User: The target is a DUF4279 domain-containing protein from Burkholderiaceae, possibly just one domain of it.

Target sequence: MATHDEQLAYASFTISGDGVDPAFWTKYFQQQPDVARMKGERMRPPAGKLYAERPIGFWGVRTKGRVRSDLLALHLWYLKTSLALPRRDLPELLEQANAKMRFFCYWVNESGNRIPDIPEPIRTMMEGMGGTIEIDEYRW

Starting minibinder: LELSPEEILERIREAMEKHNKENEDKLIVIIVYDKKGKEEVYEYSSAPSNNEEITVLLRYYLKSAYKVDISKDKDGNLVVKIYRR

Predicted structure:
Amino acid sequence: MATHDEQLAYASFTISGDGVDPAFWTKYFQQQPDVARMKGERMRPPAGKLYAERPIGFWGVRTKGRVRSDLLALHLWYLKTSLALPRRDLPELLEQANAKMRFFCYWVNESGNRIPDIPEPIRTMMEGMGGTIEIDEYRW
Amino acid sequence: LELSPEEILERIREAMEKHNKENEDKLIVIIVYDKKGKEEVYEYSSAPSNNEEITVLLRYYLKSAYKVDISKDKDGNLVVKIYRR
Repeated sequence: MATHDEQLAYASFTISGDGVDPAFWTKYFQQQPDVARMKGERMRPPAGKLYAERPIGFWGVRTKGRVRSDLLALHLWYLKTSLALPRRDLPELLEQANAKMRFFCYWVNESGNRIPDIPEPIRTMMEGMGGTIEIDEYRW
Repeated sequence: LELSPEEILERIREAMEKHNKENEDKLIVIIVYDKKGKEEVYEYSSAPSNNEEITVLLRYYLKSAYKVDISKDKDGNLVVKIYRR
């Protein structure tokens, strides 16, 4: 029986775009992705429906199952360290791939009073490379 | 009054978040119809870790959408239908 995840926070670093070649990014970061998609790649859906072509490429790594914290800071520092961010050549490589990068943050805020603890150096670093930080907030 | 793509995305994300909380063993199904009625079907398990990939997919397709339908099928899956120009 599958159980509901009780962590209140985790994050991912992802790259998406028309020219994303997941093998390139796996080699660039020297890290296997948790999700990898190439534009035009066909899906085999579990329900046996017609195959769909992916409209956009995707490469991502997640902190879920690797970082145990209900606050975002540890998840984002983990991603920064494991991916060796910032990287000076990354904005140019993303432009060449017609791609964008982000931290995507899972954030549970049942009370309405939890404020995402994004470290200012992380925000400055990501914005300096032209990336974004997005919050996927749950009000369970 | 017509909703912007961003407003539609937020409504879909709210439905997904409610669905993920209540229906862990069900799917999120996104069906995209082109102007000729040809469909593309994207199926995801109902896990919050899929939300980012789904959000990227939705942003791509909602830019050209003229109609969006959010419903449940008879198996309890969340179904988002996007009709493109």

What is the site like?

Expert: It consists mostly of strands, with neighbouring loops, and mixes aromatic, polar and charged side chains. All structures and binding effects here come from computational prediction, not laboratory measurement.

User: Binder N20, in the first helix, hydrogen-bonds to target Y138. Should the N20V variant be considered a downgrade from the start?

Expert: No, it is predicted to be a lateral move, so the start remains the running best. Valine rests against target Y138 and W140, and binder E17 gains a hydrogen bond to the target R139 backbone. These contacts may offset the lost bond.

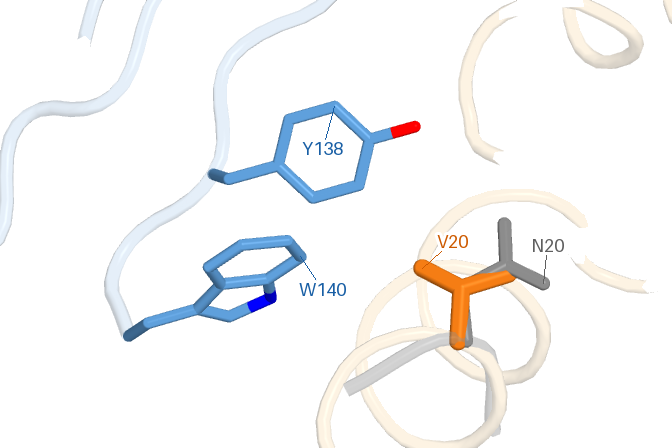
N20V beside target Y138 and W140, with the old side chain gray, the new one orange and target residues blue. These views use one predicted model apiece and draw its polar contacts as dashes; the discussion ignores those that don't recur across predictions.

User: Binder E52, in the second helix, hydrogen-bonds to target S12 and T14, forms a salt bridge with R102 and lies against F58 and F104. Is E52L harmful or helpful to the complex?

Expert: Harmful, by prediction. No reliable placement emerges, but leucine can supply neither the hydrogen bonds nor the charge, which probably matters.

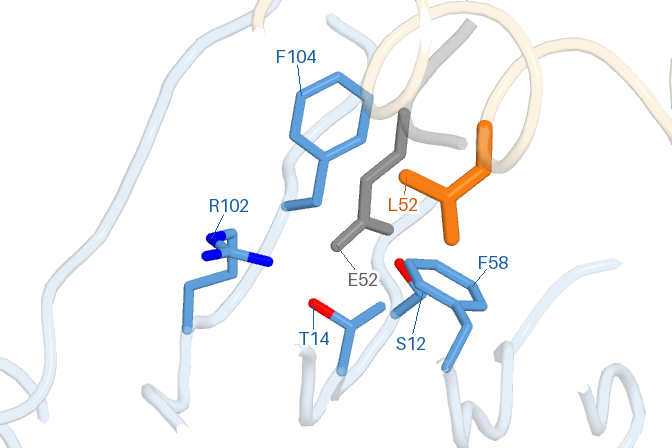
E52L with target S12, T14, F58, R102 and F104.

User: Does E52W, replacing that same glutamate, make this a better binder?

Expert: No, a worse one is predicted, with uncertain contacts. Tryptophan removes the charge and may be too bulky.

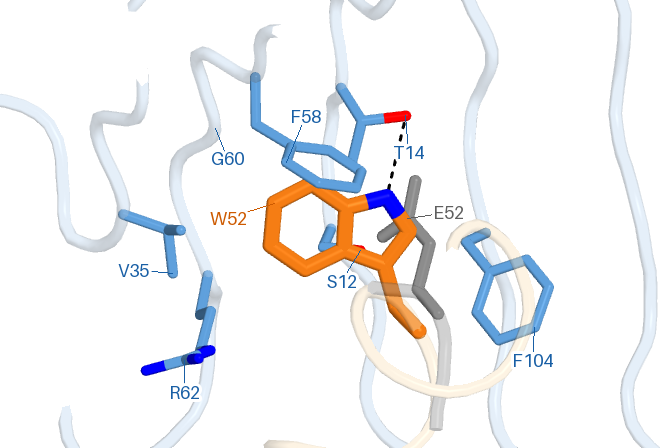
E52W with target S12, T14, F58, R62 and F104.

User: Is the polar substitution E52N a downgrade from the running best?

Expert: Yes, a computed downgrade, again without a dependable pose. Asparagine can hydrogen-bond but is neutral, suggesting that polarity alone is insufficient here.

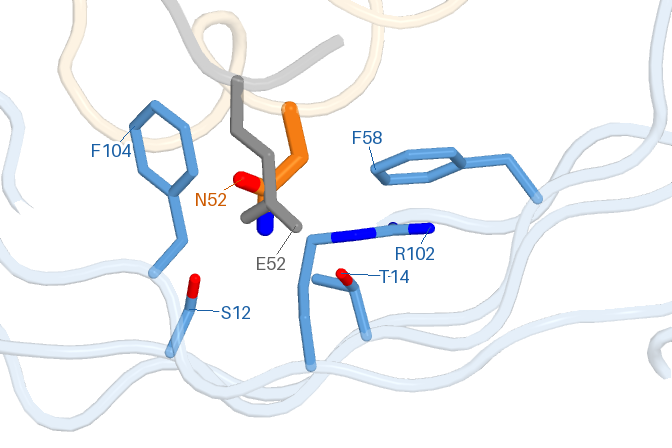
E52N overlaid on the earlier pose, with target S12, T14 and R102.

User: Binder L57, also in the second helix, leans on target P55. Is L57F harmful or helpful?

Expert: It is predicted to be harmful. The larger, rigid ring may fit poorly beside the proline, though the geometry is too uncertain to tell.

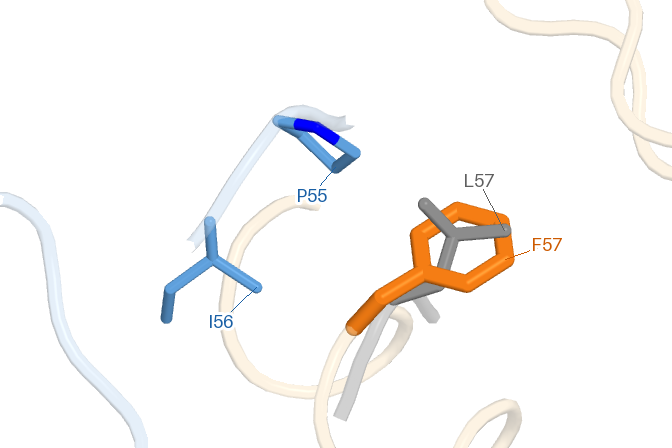
L57F near target P55 and I56.

User: Binder E53, on that helix, forms salt bridges with target R37 and R54 and touches F58. Does E53I make a better binder?

Expert: No, a far worse one in the prediction, so the start still stands. No trustworthy arrangement emerges; the likely cost is leaving those arginines without their acidic partner.

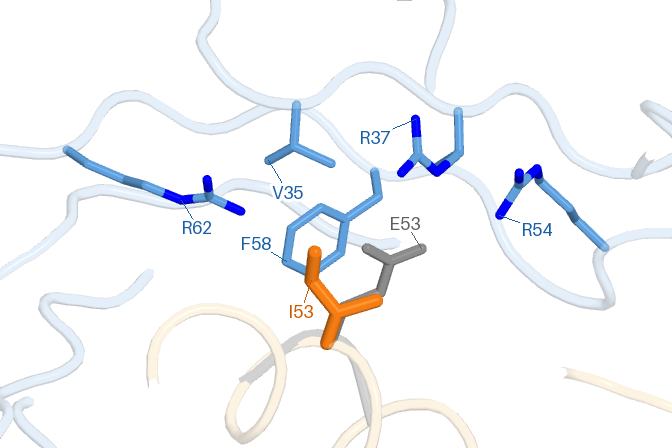
E53I overlaid on the earlier pose, with target R37, R54 and F58.

User: Binder E40, in the second strand, only grazes target Y51, A52 and E53. Should E40S count as a downgrade?

Expert: No, a predicted upgrade, and it becomes the running best. Serine just brushes target A52. Removing an acid near the target's E53 might help, but such faint contacts do not explain the gain.

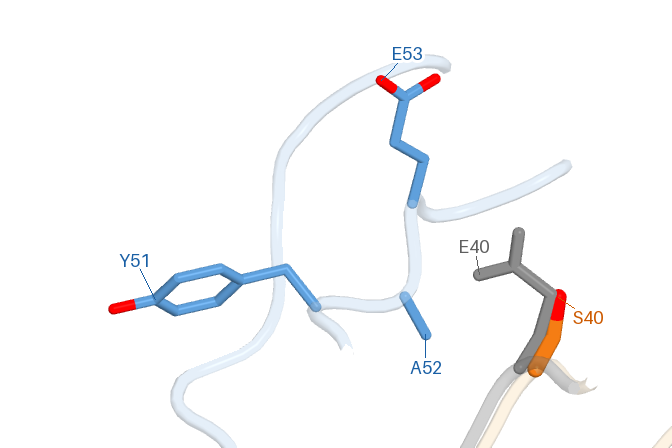
E40S beside target Y51, A52 and E53.

User: Binder N51, in the second helix, hydrogen-bonds to target D136 and Y138. Does N51V harm or help the complex?

Expert: It harms the modelled complex, so N51 stays. Valine hardly reaches either partner, and the missing hydrogen bonds are the probable cause.

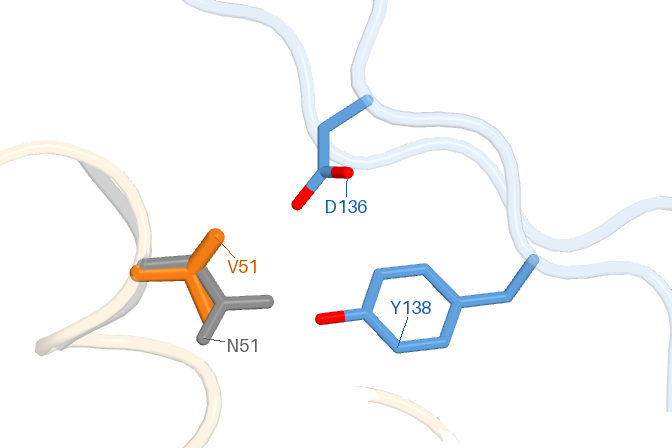
N51V with target D136 and Y138.

User: With S40 in place, binder E53 still pairs with target R37 and R54. Does E53I improve this version?

Expert: No, it is predicted to be far worse. Its contacts are unresolved, but lost charge pairing again seems responsible.

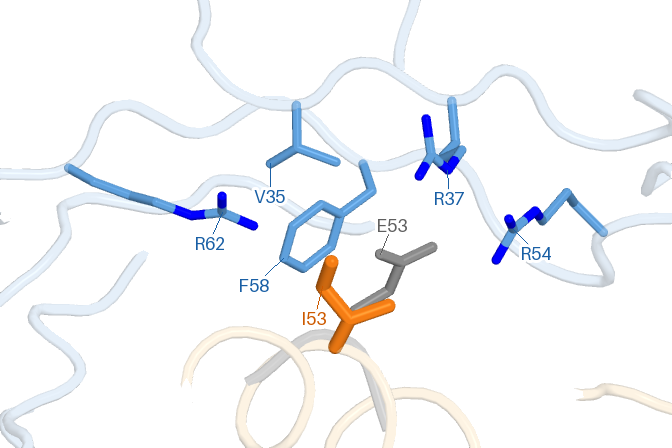
E53I superimposed on the earlier pose, near target R37, R54 and F58.

User: Binder E17, in the first helix, touches target Y138 and hydrogen-bonds to the R139 backbone. Is E17R a downgrade from the running best?

Expert: No, a computed upgrade, and it is carried forward. Arginine keeps the target Y138 contact, hydrogen-bonds to the E137 backbone and forms a salt bridge with D136. A positive charge plausibly suits this acidic strand better.

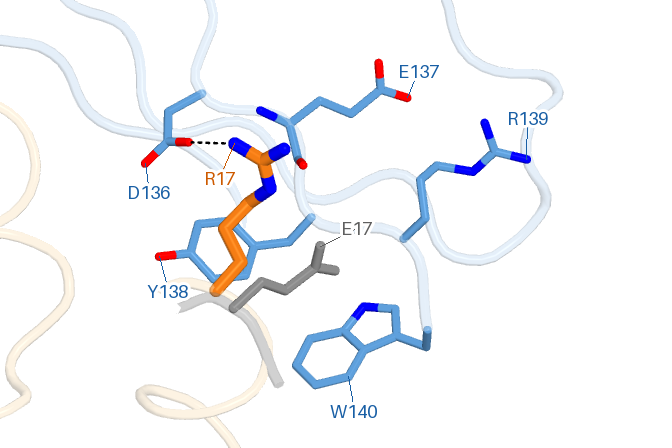
E17R alongside target D136, E137, Y138 and R139.

User: Binder E52 now hydrogen-bonds to target S12 and T14 and rests against F58 and F104. Is E52D harmful or helpful?

Expert: Helpful, by prediction, and it joins the running best. Aspartate keeps those contacts and restores the salt bridge to target R102, which glutamate no longer makes in this background. Binder E39 also pairs with target K49, binder V41 meets target P46, and binder N51 meets target F104. The shorter acid may let the binder seat more snugly.

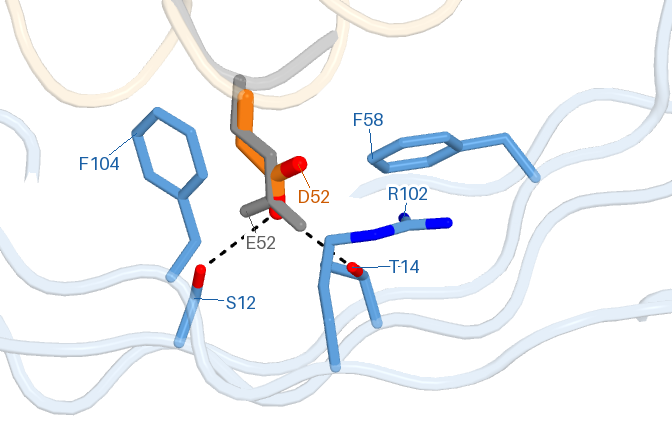
E52D with target S12, T14, F58, R102 and F104.

User: Binder E39, in the second strand, has that salt bridge to target K49. Does E39I make a better binder?

Expert: No, predicted binding is about the same, and E39 stays. Isoleucine lies against target L50, while binder V41 loses touch with target P46 and K49. The gain and losses may cancel.

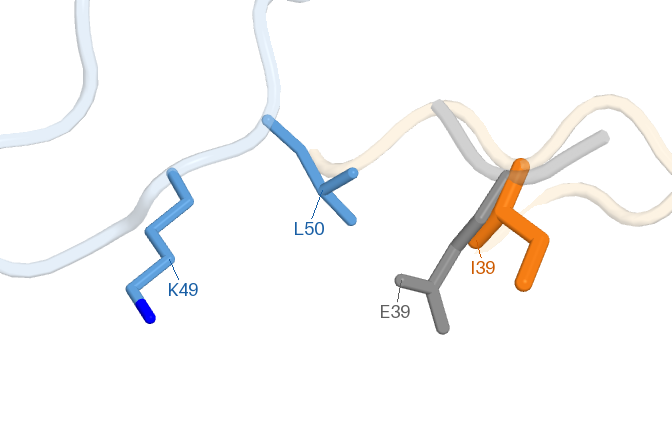
E39I near target K49 and L50.

User: Binder R13, in the first helix, forms salt bridges with target E134 and D136. Should R13M be considered a downgrade?

Expert: No, a predicted upgrade, and it is kept. Methionine only skims target D136, so its own contacts do not explain this. Elsewhere, binder D52 gains a salt bridge to target R62 and a backbone hydrogen bond to target R102, which binder T55 also hydrogen-bonds. That rearrangement may outweigh what disappears: binder D52's hydrogen bond to target T14, and the packing of binder Y42 and S49 against target M43 and R62, respectively.

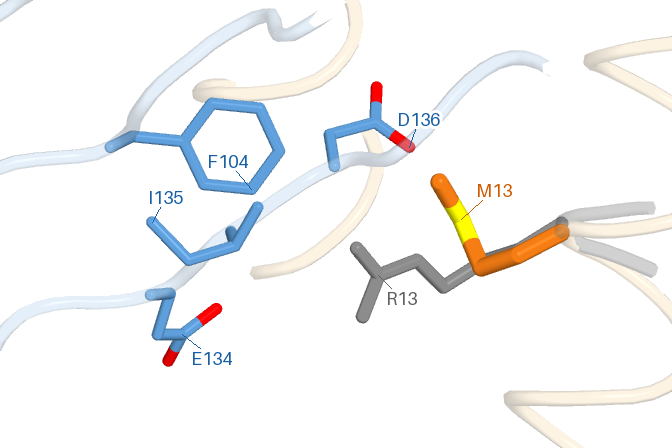
R13M with target F104, E134, I135 and D136.

User: In this running best, binder E53 bridges to target R37 and R54 and touches F58. Is E53I harmful or helpful here?

Expert: Very harmful, according to the prediction, with no credible pose. The accumulated substitutions apparently cannot compensate for those salt bridges.

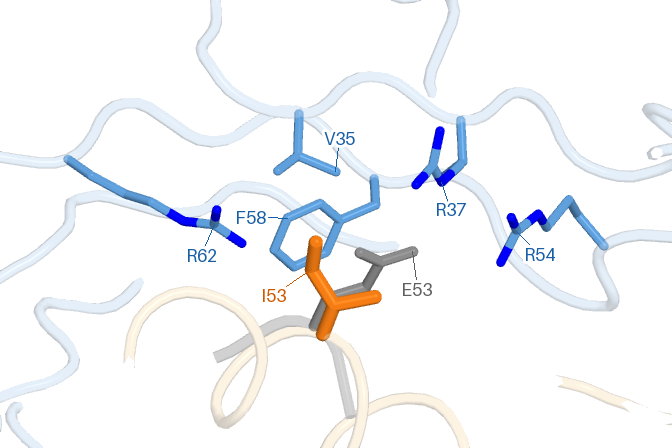
E53I laid onto the earlier pose, beside target R37, R54 and F58.

User: Binder E24, in a loop, sits near the similarly charged target E6. Does E24K improve the binder?

Expert: No, it is predicted to be no different and is not kept. Lysine forms a salt bridge with target E6, but a pairing between loops may be too mobile or exposed to count for much.

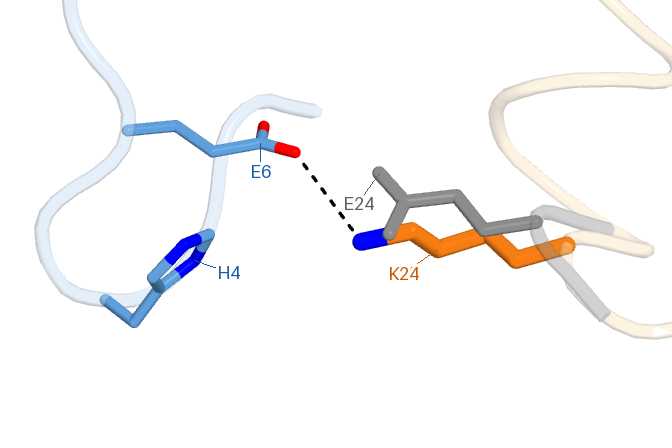
E24K near target H4 and E6.

User: Returning to binder E53 and its partners, target R37, R54 and F58, is E53W a downgrade?

Expert: Yes, a large predicted downgrade. The placement is uncertain, but aromatic bulk seems no better than isoleucine at replacing the negative charge.

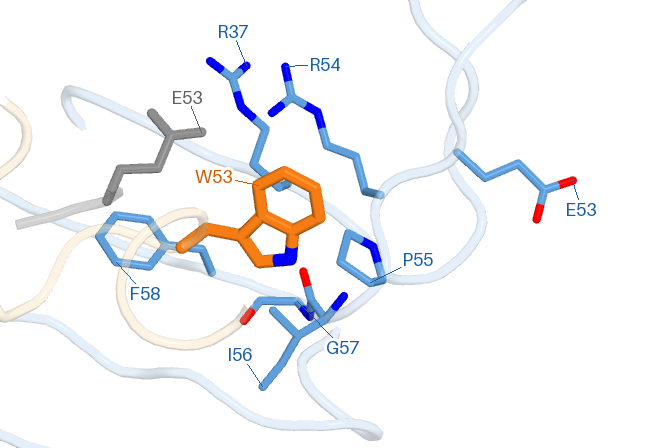
E53W overlaid on the earlier pose, with target R37, R54, P55 and F58.

User: Binder S49, in the second helix, touches target Y10 and makes backbone hydrogen bonds to Y10 and R62. Is S49L harmful or helpful?

Expert: Neither; it is computed as roughly neutral, so S49 stays. Leucine keeps the backbone bond to target Y10 and nestles against Y10, R62 and K64. The added packing perhaps balances the lost bond to R62.

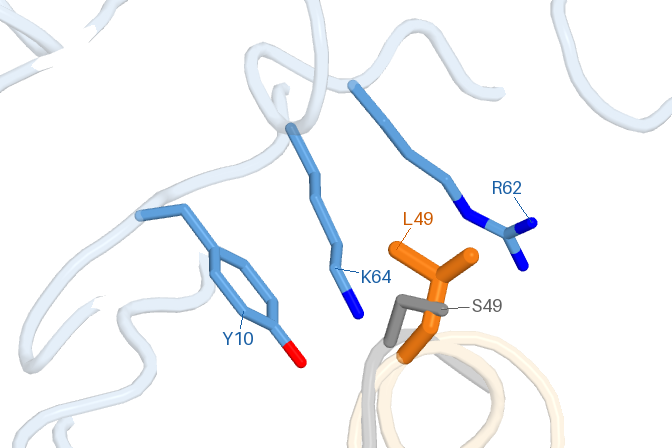
S49L with target Y10, R62 and K64.

User: Which variant ranks best overall?

Expert: The one combining R13M, E17R, E40S and E52D. It is predicted to be far better than the start, with a confidently modelled interface.

Its sequence: LELSPEEILERIMEAMRKHNKENEDKLIVIIVYDKKGKESVYEYSSAPSNNDEITVLLRYYLKSAYKVDISKDKDGNLVVKIYRR

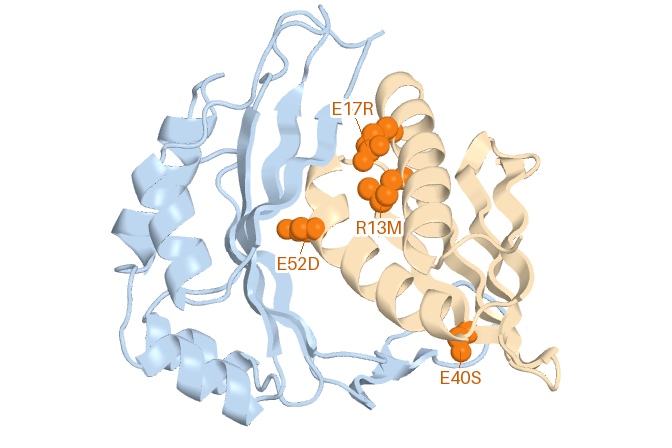
The whole final complex, target pale blue and binder pale orange, with side chains that differ from the start as orange spheres.

User: What does this target want from a binder?

Expert: The predictions favor an interface centred on an acidic patch in the binder's second helix: aspartate at 52, facing target S12, R62 and R102, and glutamate at 53, facing target R37 and R54. They also favor asparagine at 51 for hydrogen bonds to target D136 and Y138, and leucine over phenylalanine at 57, against target P55. Binder Y42, Y60 and Y61 touch that proline too, though no variant tests them.

Outside that helix, they prefer arginine at binder position 17 beside target D136 and, for less evident reasons, serine at 40 and methionine at 13. The substitutions tried at binder positions 20, 24, 39 and 49 change little, so a new contact is no guarantee of a gain. Above all, the predictions argue against uncharged side chains at 52 and hydrophobic ones at 53.